Biochemist: Which surface does this minibinder cover on its target, a winged helix-turn-helix transcriptional regulator from Gammaproteobacteria?

The target sequence is MKVTTPPNDLANSDCQKISQVLARVGEKWSVLIIMLLSDGPQRFSEVKRAINGISQRMLTLCLRGLERDGLIKRTVIAVMPPHVEYELTPLGRSLTKPVIALGTWAREHIADIDTARAAFDTQDQDKGRAPPWQREHTKMP

The starting binder is SNEALFQALLEIFRKMYKENGGKLERFLKAARRFYEKNHAKVDDDYEKELYLMIYEEGMKRFLKELQ

Structural biologist: It covers two strands, the loop between them and parts of nearby helices. The target's loop residues Met80, Pro81 and Pro82 meet largely hydrophobic binder side chains, while the binder's Tyr46 and Glu47 reach target Arg74 and Arg43, respectively. Every structure here, and every gain, loss or tie, is computed rather than measured.

Biochemist: Let's compare each mutant with the best binder so far, the template. What about tryptophan in place of Ala8 and histidine in place of Asp45?

Structural biologist: The predicted effect is strongly negative. Ala8, in the binder's first helix, rests against target Ala78, and Asp45, in its third, grazes target Gln56. The mutant has no reliable placement. Tryptophan may crowd the target loop, but either mutation could be responsible.

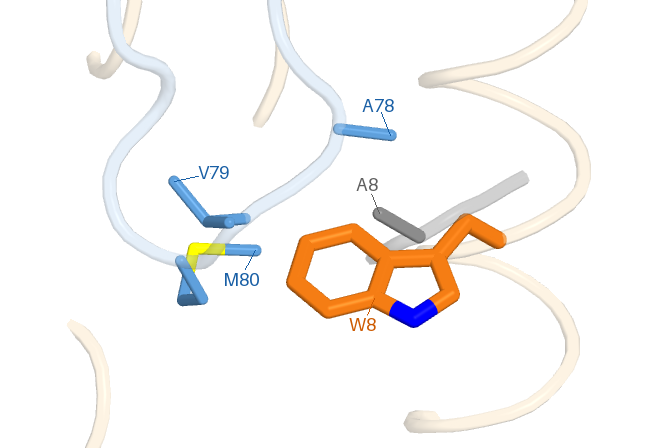
Tryptophan in place of Ala8 near target Ala78, Val79 and Met80, with the old side chain gray, the new one orange and the target's residues blue. Each close-up shows one of several predicted models, with close polar atoms joined by dashes; the text counts only contacts that most of the models share.

Biochemist: And glutamate in place of Asp45?

Structural biologist: The predicted effect is about neutral. Both acids only brush target Gln56, so the extra length seems to add little.

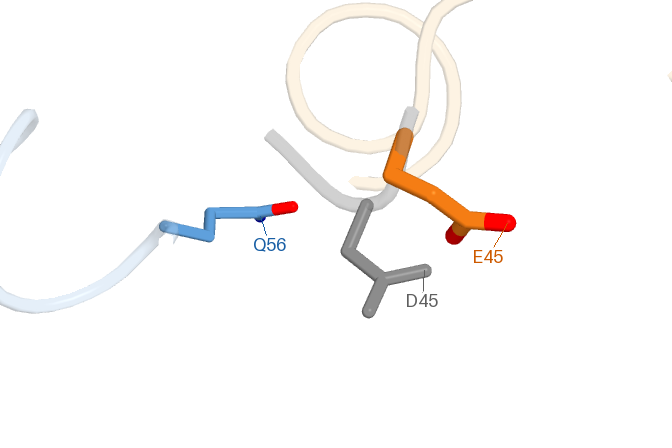
Glutamate in place of Asp45, beside target Gln56.

Biochemist: What about lysine in place of Leu9 and valine in place of Ile12?

Structural biologist: They are predicted to stabilize the complex, and this becomes the template. In the first helix, Lys9 keeps leucine's contact with target Met80, while the shorter Val12 hardly reaches it. The binder shifts, giving up some packing, but its loop residues Asp43 and Asp44 gain hydrogen bonds to target Gln56 and Tyr86, respectively, which may explain the benefit.

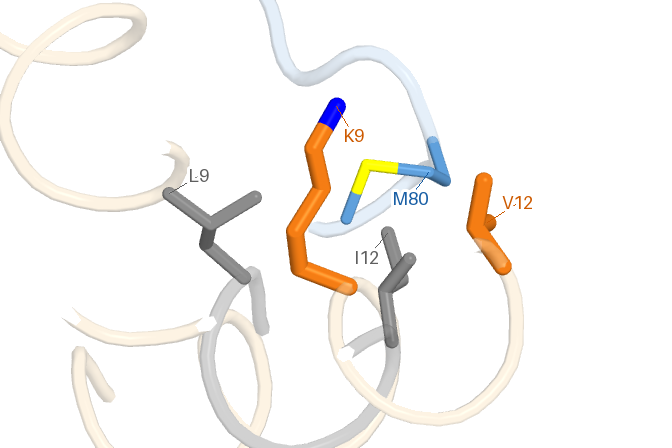
Lysine in place of Leu9 and valine in place of Ile12, around target Met80.

Biochemist: What does serine in place of Asp44 do?

Structural biologist: It is predicted to destabilize the complex greatly. Aspartate lies against target Phe44 and Tyr86 and hydrogen-bonds to the latter. With serine, the binder's position becomes uncertain, suggesting that a short hydroxyl side chain cannot replace the carboxylate.

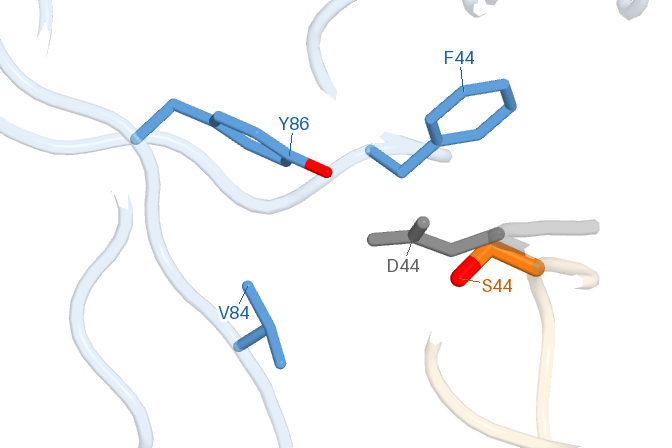
Serine in place of Asp44, with target Phe44, Val84 and Tyr86.

Biochemist: How about glutamine in place of Lys9 and glutamate in place of Asp43?

Structural biologist: The predicted effect is positive, and both carry forward. Gln9 still meets target Met80, which binder Leu5 and Ala8 now also contact. Glu43 keeps the contact with target Phe44 and the backbone hydrogen bond to Gln56, though aspartate's salt bridge to target Lys48 disappears. Fuller packing around the methionine may help, but neither mutation is isolated.

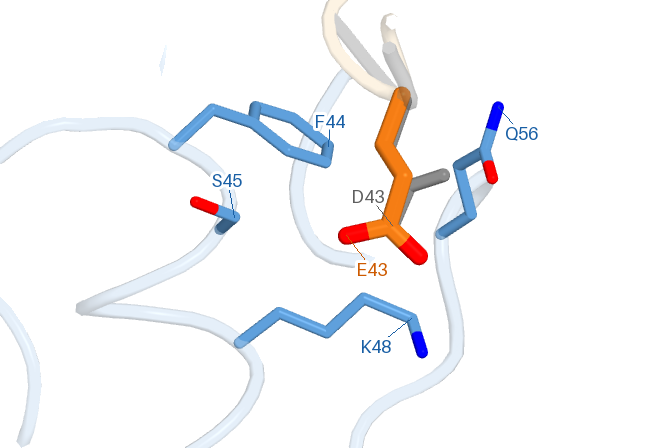
Glutamate in place of Asp43, near target Phe44, Lys48 and Gln56.

Biochemist: And valine in place of Ala8?

Structural biologist: Predicted stability is essentially unchanged, so alanine stays. Valine reaches target Ala78 and Val79 as well as Met80, but touching more residues brings no clear benefit.

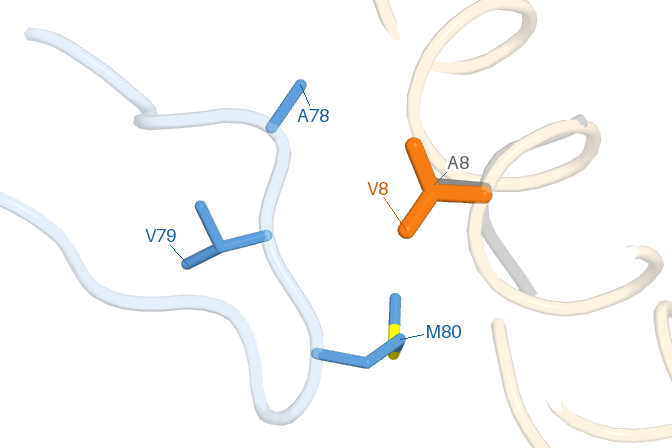
Valine in place of Ala8, beside target Ala78, Val79 and Met80.

Biochemist: What happens with alanine in place of Asp44 and aspartate in place of Tyr46?

Structural biologist: The pair has a large negative predicted effect, leaving no dependable model of the complex. Alanine cannot make Asp44's hydrogen bond to target Tyr86, and aspartate removes the third-helix ring that lies against target Arg74 and Val84. Both losses plausibly matter.

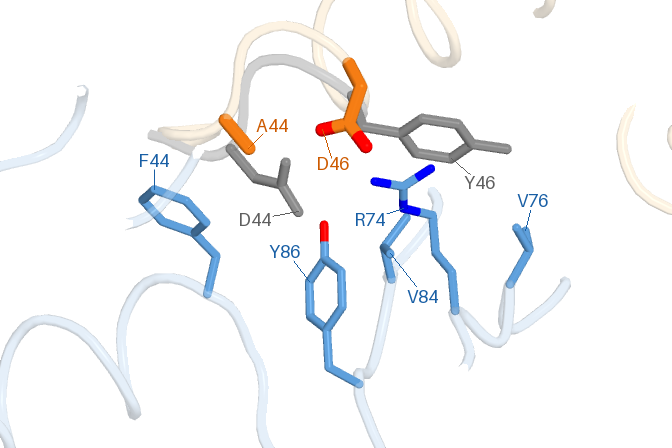
Alanine in place of Asp44 and aspartate in place of Tyr46, overlaid on the template's pose near target Phe44, Arg74, Val84 and Tyr86.

Biochemist: What about phenylalanine in place of Leu5 and lysine in place of Glu43?

Structural biologist: They are predicted to destabilize the complex severely. In the first helix, phenylalanine keeps leucine's partners and adds target Pro82 and Val84. Lys43, however, loses glutamate's hold on target Phe44 and Gln56. A positive charge may be unwelcome near target Lys48, although the bulkier ring could also contribute.

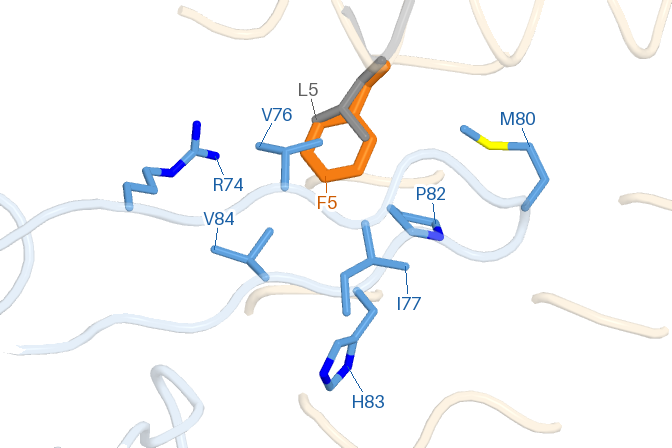
Phenylalanine in place of Leu5 near target Val76, Met80, Pro82 and Val84, with the template overlaid on the new pose.

Biochemist: And alanine in place of Leu5, with aspartate in place of Glu43?

Structural biologist: Here the predicted effect is strongly negative. Ala5 keeps target Val76 but loses Ala78 and Met80. The binder shifts, its Asp43 finds no steady partner, and its Asp44 loses the hydrogen bond to target Tyr86. Since an earlier template accommodates Asp43, I suspect the lost leucine packing.

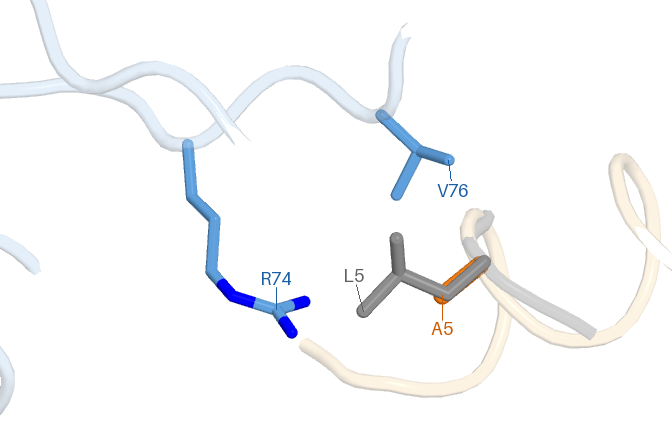
Alanine in place of Leu5 near target Arg74 and Val76, with the template overlaid on the new pose.

Biochemist: How do histidine in place of Asp44 and tyrosine in place of Asp45 fare?

Structural biologist: They are predicted to destabilize the complex greatly, and the binder cannot be placed with confidence. Asp45 only skims target Gln56 and Thr60, whereas Asp44 fits against target Phe44 and Tyr86. Disturbing that fit is a likely cause, given the serine result.

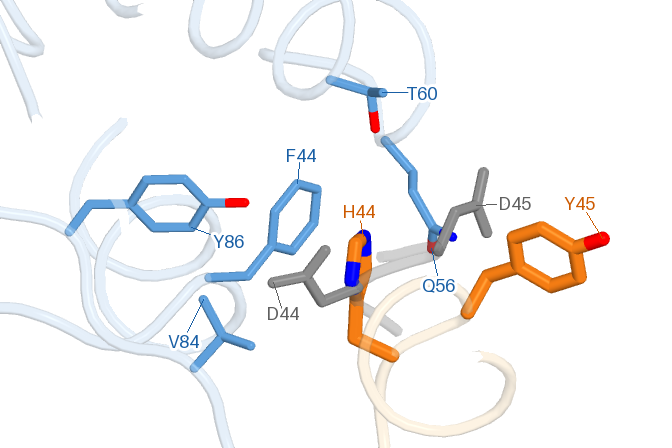
Histidine in place of Asp44 and tyrosine in place of Asp45, with target Phe44, Gln56, Thr60 and Tyr86.

Biochemist: What about tryptophan in place of Tyr46 and tyrosine in place of Leu50?

Structural biologist: The predicted effect is very negative, with no trustworthy arrangement of the partners. In the template, these third-helix neighbors cover target Arg74, Val84, Val76 and Pro82. Enlarging both may overfill the space against the strands.

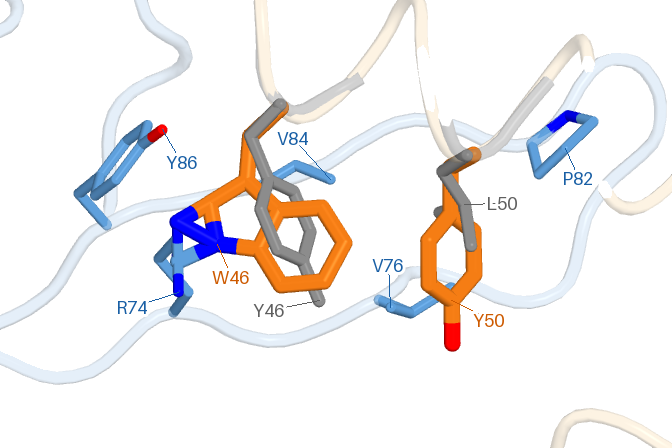
Tryptophan in place of Tyr46 and tyrosine in place of Leu50, near target Arg74, Val76, Pro82 and Val84.

Biochemist: And isoleucine in place of Leu5, with methionine in place of Gln9?

Structural biologist: That mutant is predicted to destabilize the complex. Met9 meets target Met80 as glutamine does, but binder residues 5 and 8 both lose it. Isoleucine branches closer to the backbone and may fit less well.

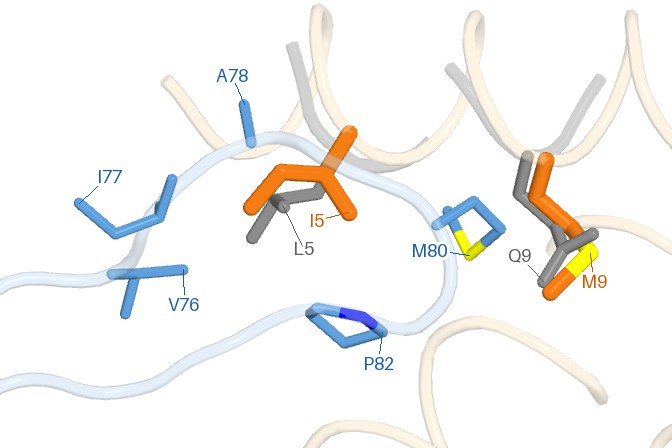
Isoleucine in place of Leu5 and methionine in place of Gln9, with target Val76, Ala78 and Met80.

Biochemist: What comes of serine in place of Glu43 and phenylalanine in place of Leu50?

Structural biologist: A large negative effect is predicted, and the binding geometry is unresolved. Serine may be too short to replace glutamate against target Phe44, and a rigid ring may not fit leucine's space by target Val76 and Pro82.

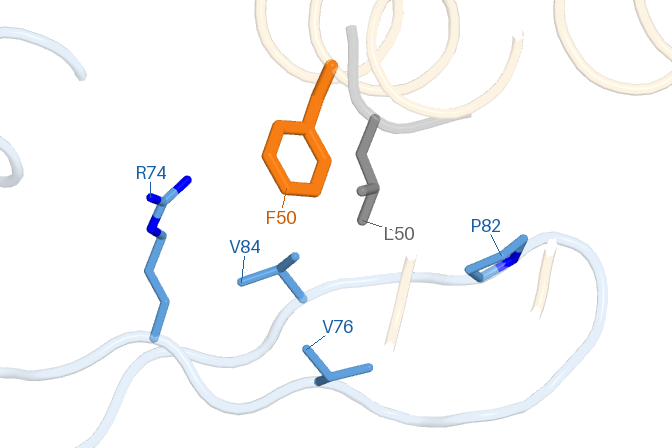
Phenylalanine in place of Leu50, near target Val76, Pro82 and Val84.

Biochemist: How about glutamine in place of Tyr46 and phenylalanine in place of Tyr51?

Structural biologist: Together they are predicted to destabilize the complex sharply. No convincing placement emerges. Glutamine removes the ring against target Arg74 and Val84, while phenylalanine removes a hydroxyl from the residue covering target Pro81 and Pro82. Their effects cannot be separated.

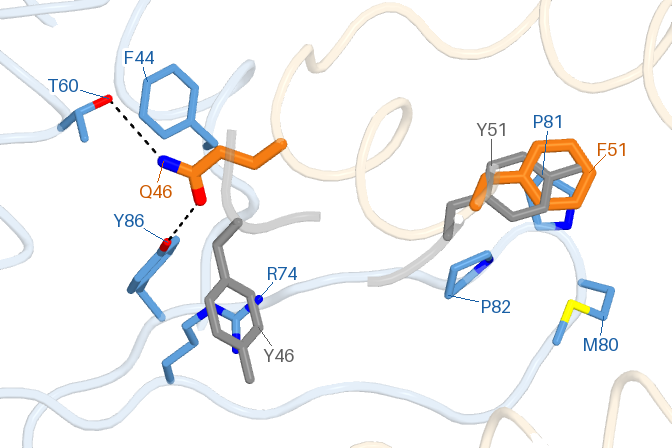
Glutamine in place of Tyr46 and phenylalanine in place of Tyr51, with target Arg74, Pro81, Pro82 and Tyr86.

Biochemist: What does serine in place of Ile54 do?

Structural biologist: Its predicted effect is positive, so it joins the template. This third-helix position still touches target Met80, while binder Tyr51 gains that methionine and Leu5 gains target Pro82. The smaller side chain may let its neighbors settle around the loop.

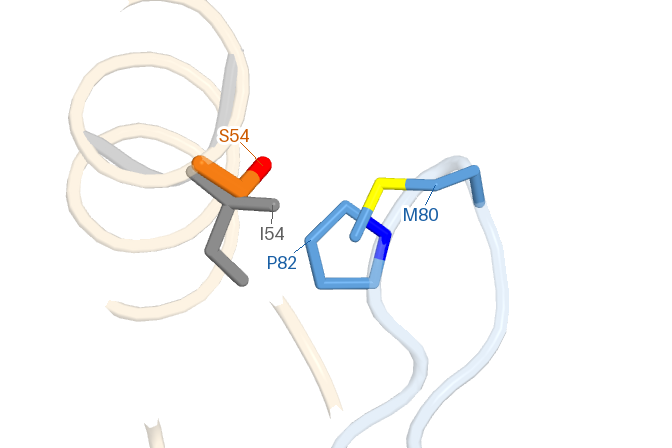
Serine in place of Ile54, beside target Met80 and Pro82.

Biochemist: And asparagine in place of Asp45, with isoleucine in place of Tyr51?

Structural biologist: The predicted effect is negative. Position 45 remains peripheral, but Ile51 reaches only target Pro82, where tyrosine spans Met80, Pro81 and Pro82. That lost coverage probably outweighs a new salt bridge from binder Glu43 to target Lys48.

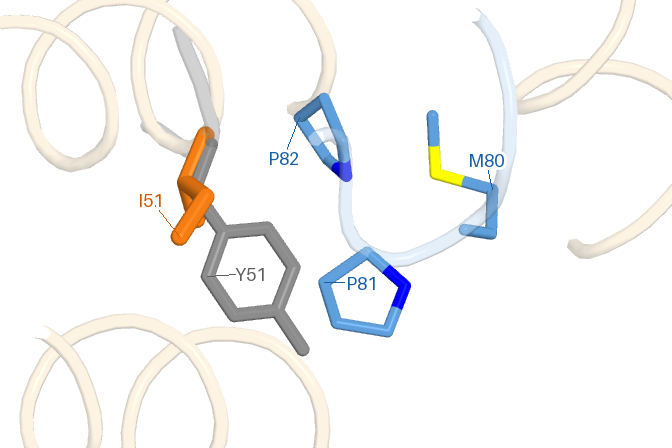
Isoleucine in place of Tyr51, with target Met80, Pro81 and Pro82.

Biochemist: What about aspartate in place of Asn38 and alanine in place of Tyr46?

Structural biologist: They are predicted to destabilize the complex. Position 38, in the second helix, keeps its contact with target Pro81. Ala46 scarcely reaches target Arg74 and Val84, making the missing ring the likelier cause.

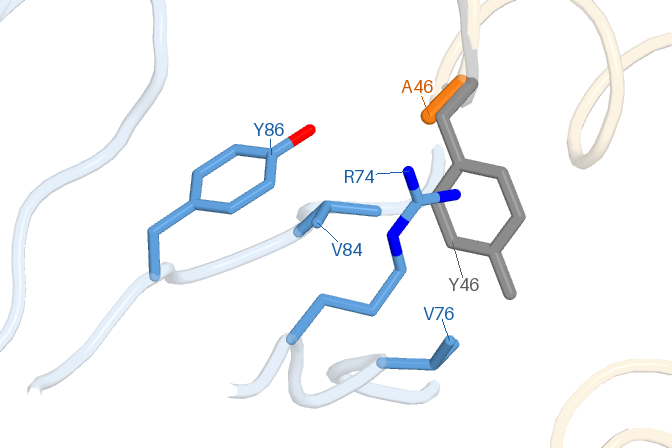
Alanine in place of Tyr46, near target Arg74, Val84 and Tyr86.

Biochemist: And glutamate in place of Phe34, with alanine in place of Asp45?

Structural biologist: This pair is predicted to stabilize the complex, and both are kept. Neither side chain at position 34, in the second helix, contacts the target steadily. Ala45 merely brushes target Thr60, losing aspartate's glancing contact with Gln56. The contacts do not explain this gain.

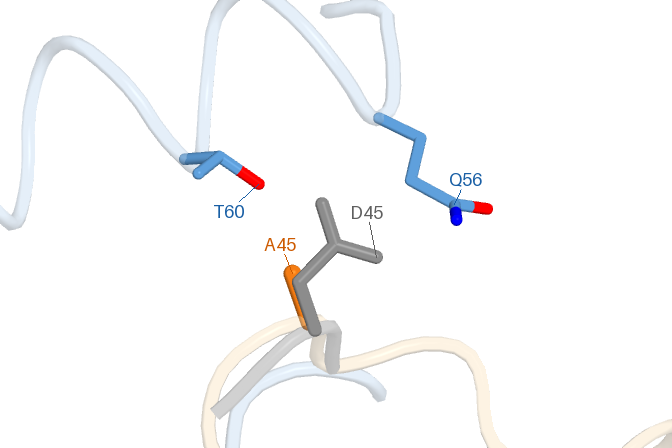
Alanine in place of Asp45, beside target Gln56 and Thr60.

Biochemist: Which design ranks highest overall?

Structural biologist: That one, with the sequence SNEALFQAQLEVFRKMYKENGGKLERFLKAARREYEKNHAKVEDAYEKELYLMSYEEGMKRFLKELQ

It differs from the start by carrying Gln9, Val12, Glu34, Glu43, Ala45 and Ser54. Their combined predicted effect is strongly positive, and the interface is modelled with confidence.

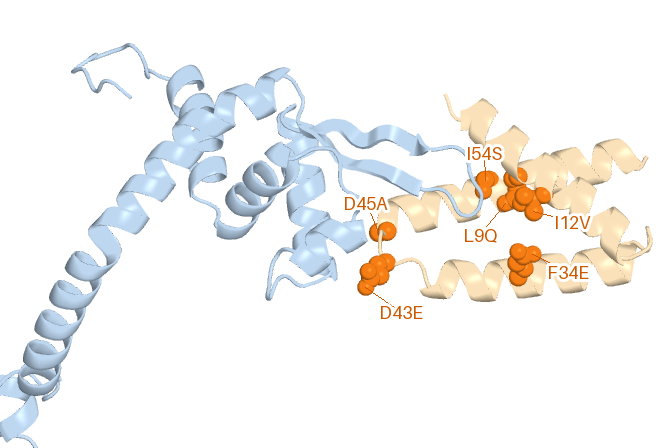
The whole final complex, with the target pale blue, the binder pale orange and side chains that differ from the start as orange spheres.

Biochemist: So what does this target want from a binder?

Structural biologist: The predictions favor a close fit around the target's Met80, Pro81 and Pro82, supplied by leucine at binder position 5 and tyrosine at 51, with Gln9, Val12 and a small serine at 54 alongside. Against the target's strands, they favor tyrosine at 46 and leucine at 50.

They also favor an acidic binder loop, with Glu43 against target Phe44 and especially Asp44 hydrogen-bonded to target Tyr86. Binder Glu47 forms a salt bridge with target Arg43, although no mutant tests it, and binder position 45 needs no acid.

The predictions argue against replacing the binder's Asp44 and, less certainly because the mutations come in pairs, against changing its Leu5, Tyr46 or Tyr51, putting a ring at 50, or putting lysine or serine at 43. Extra contacts alone do not ensure greater predicted stability.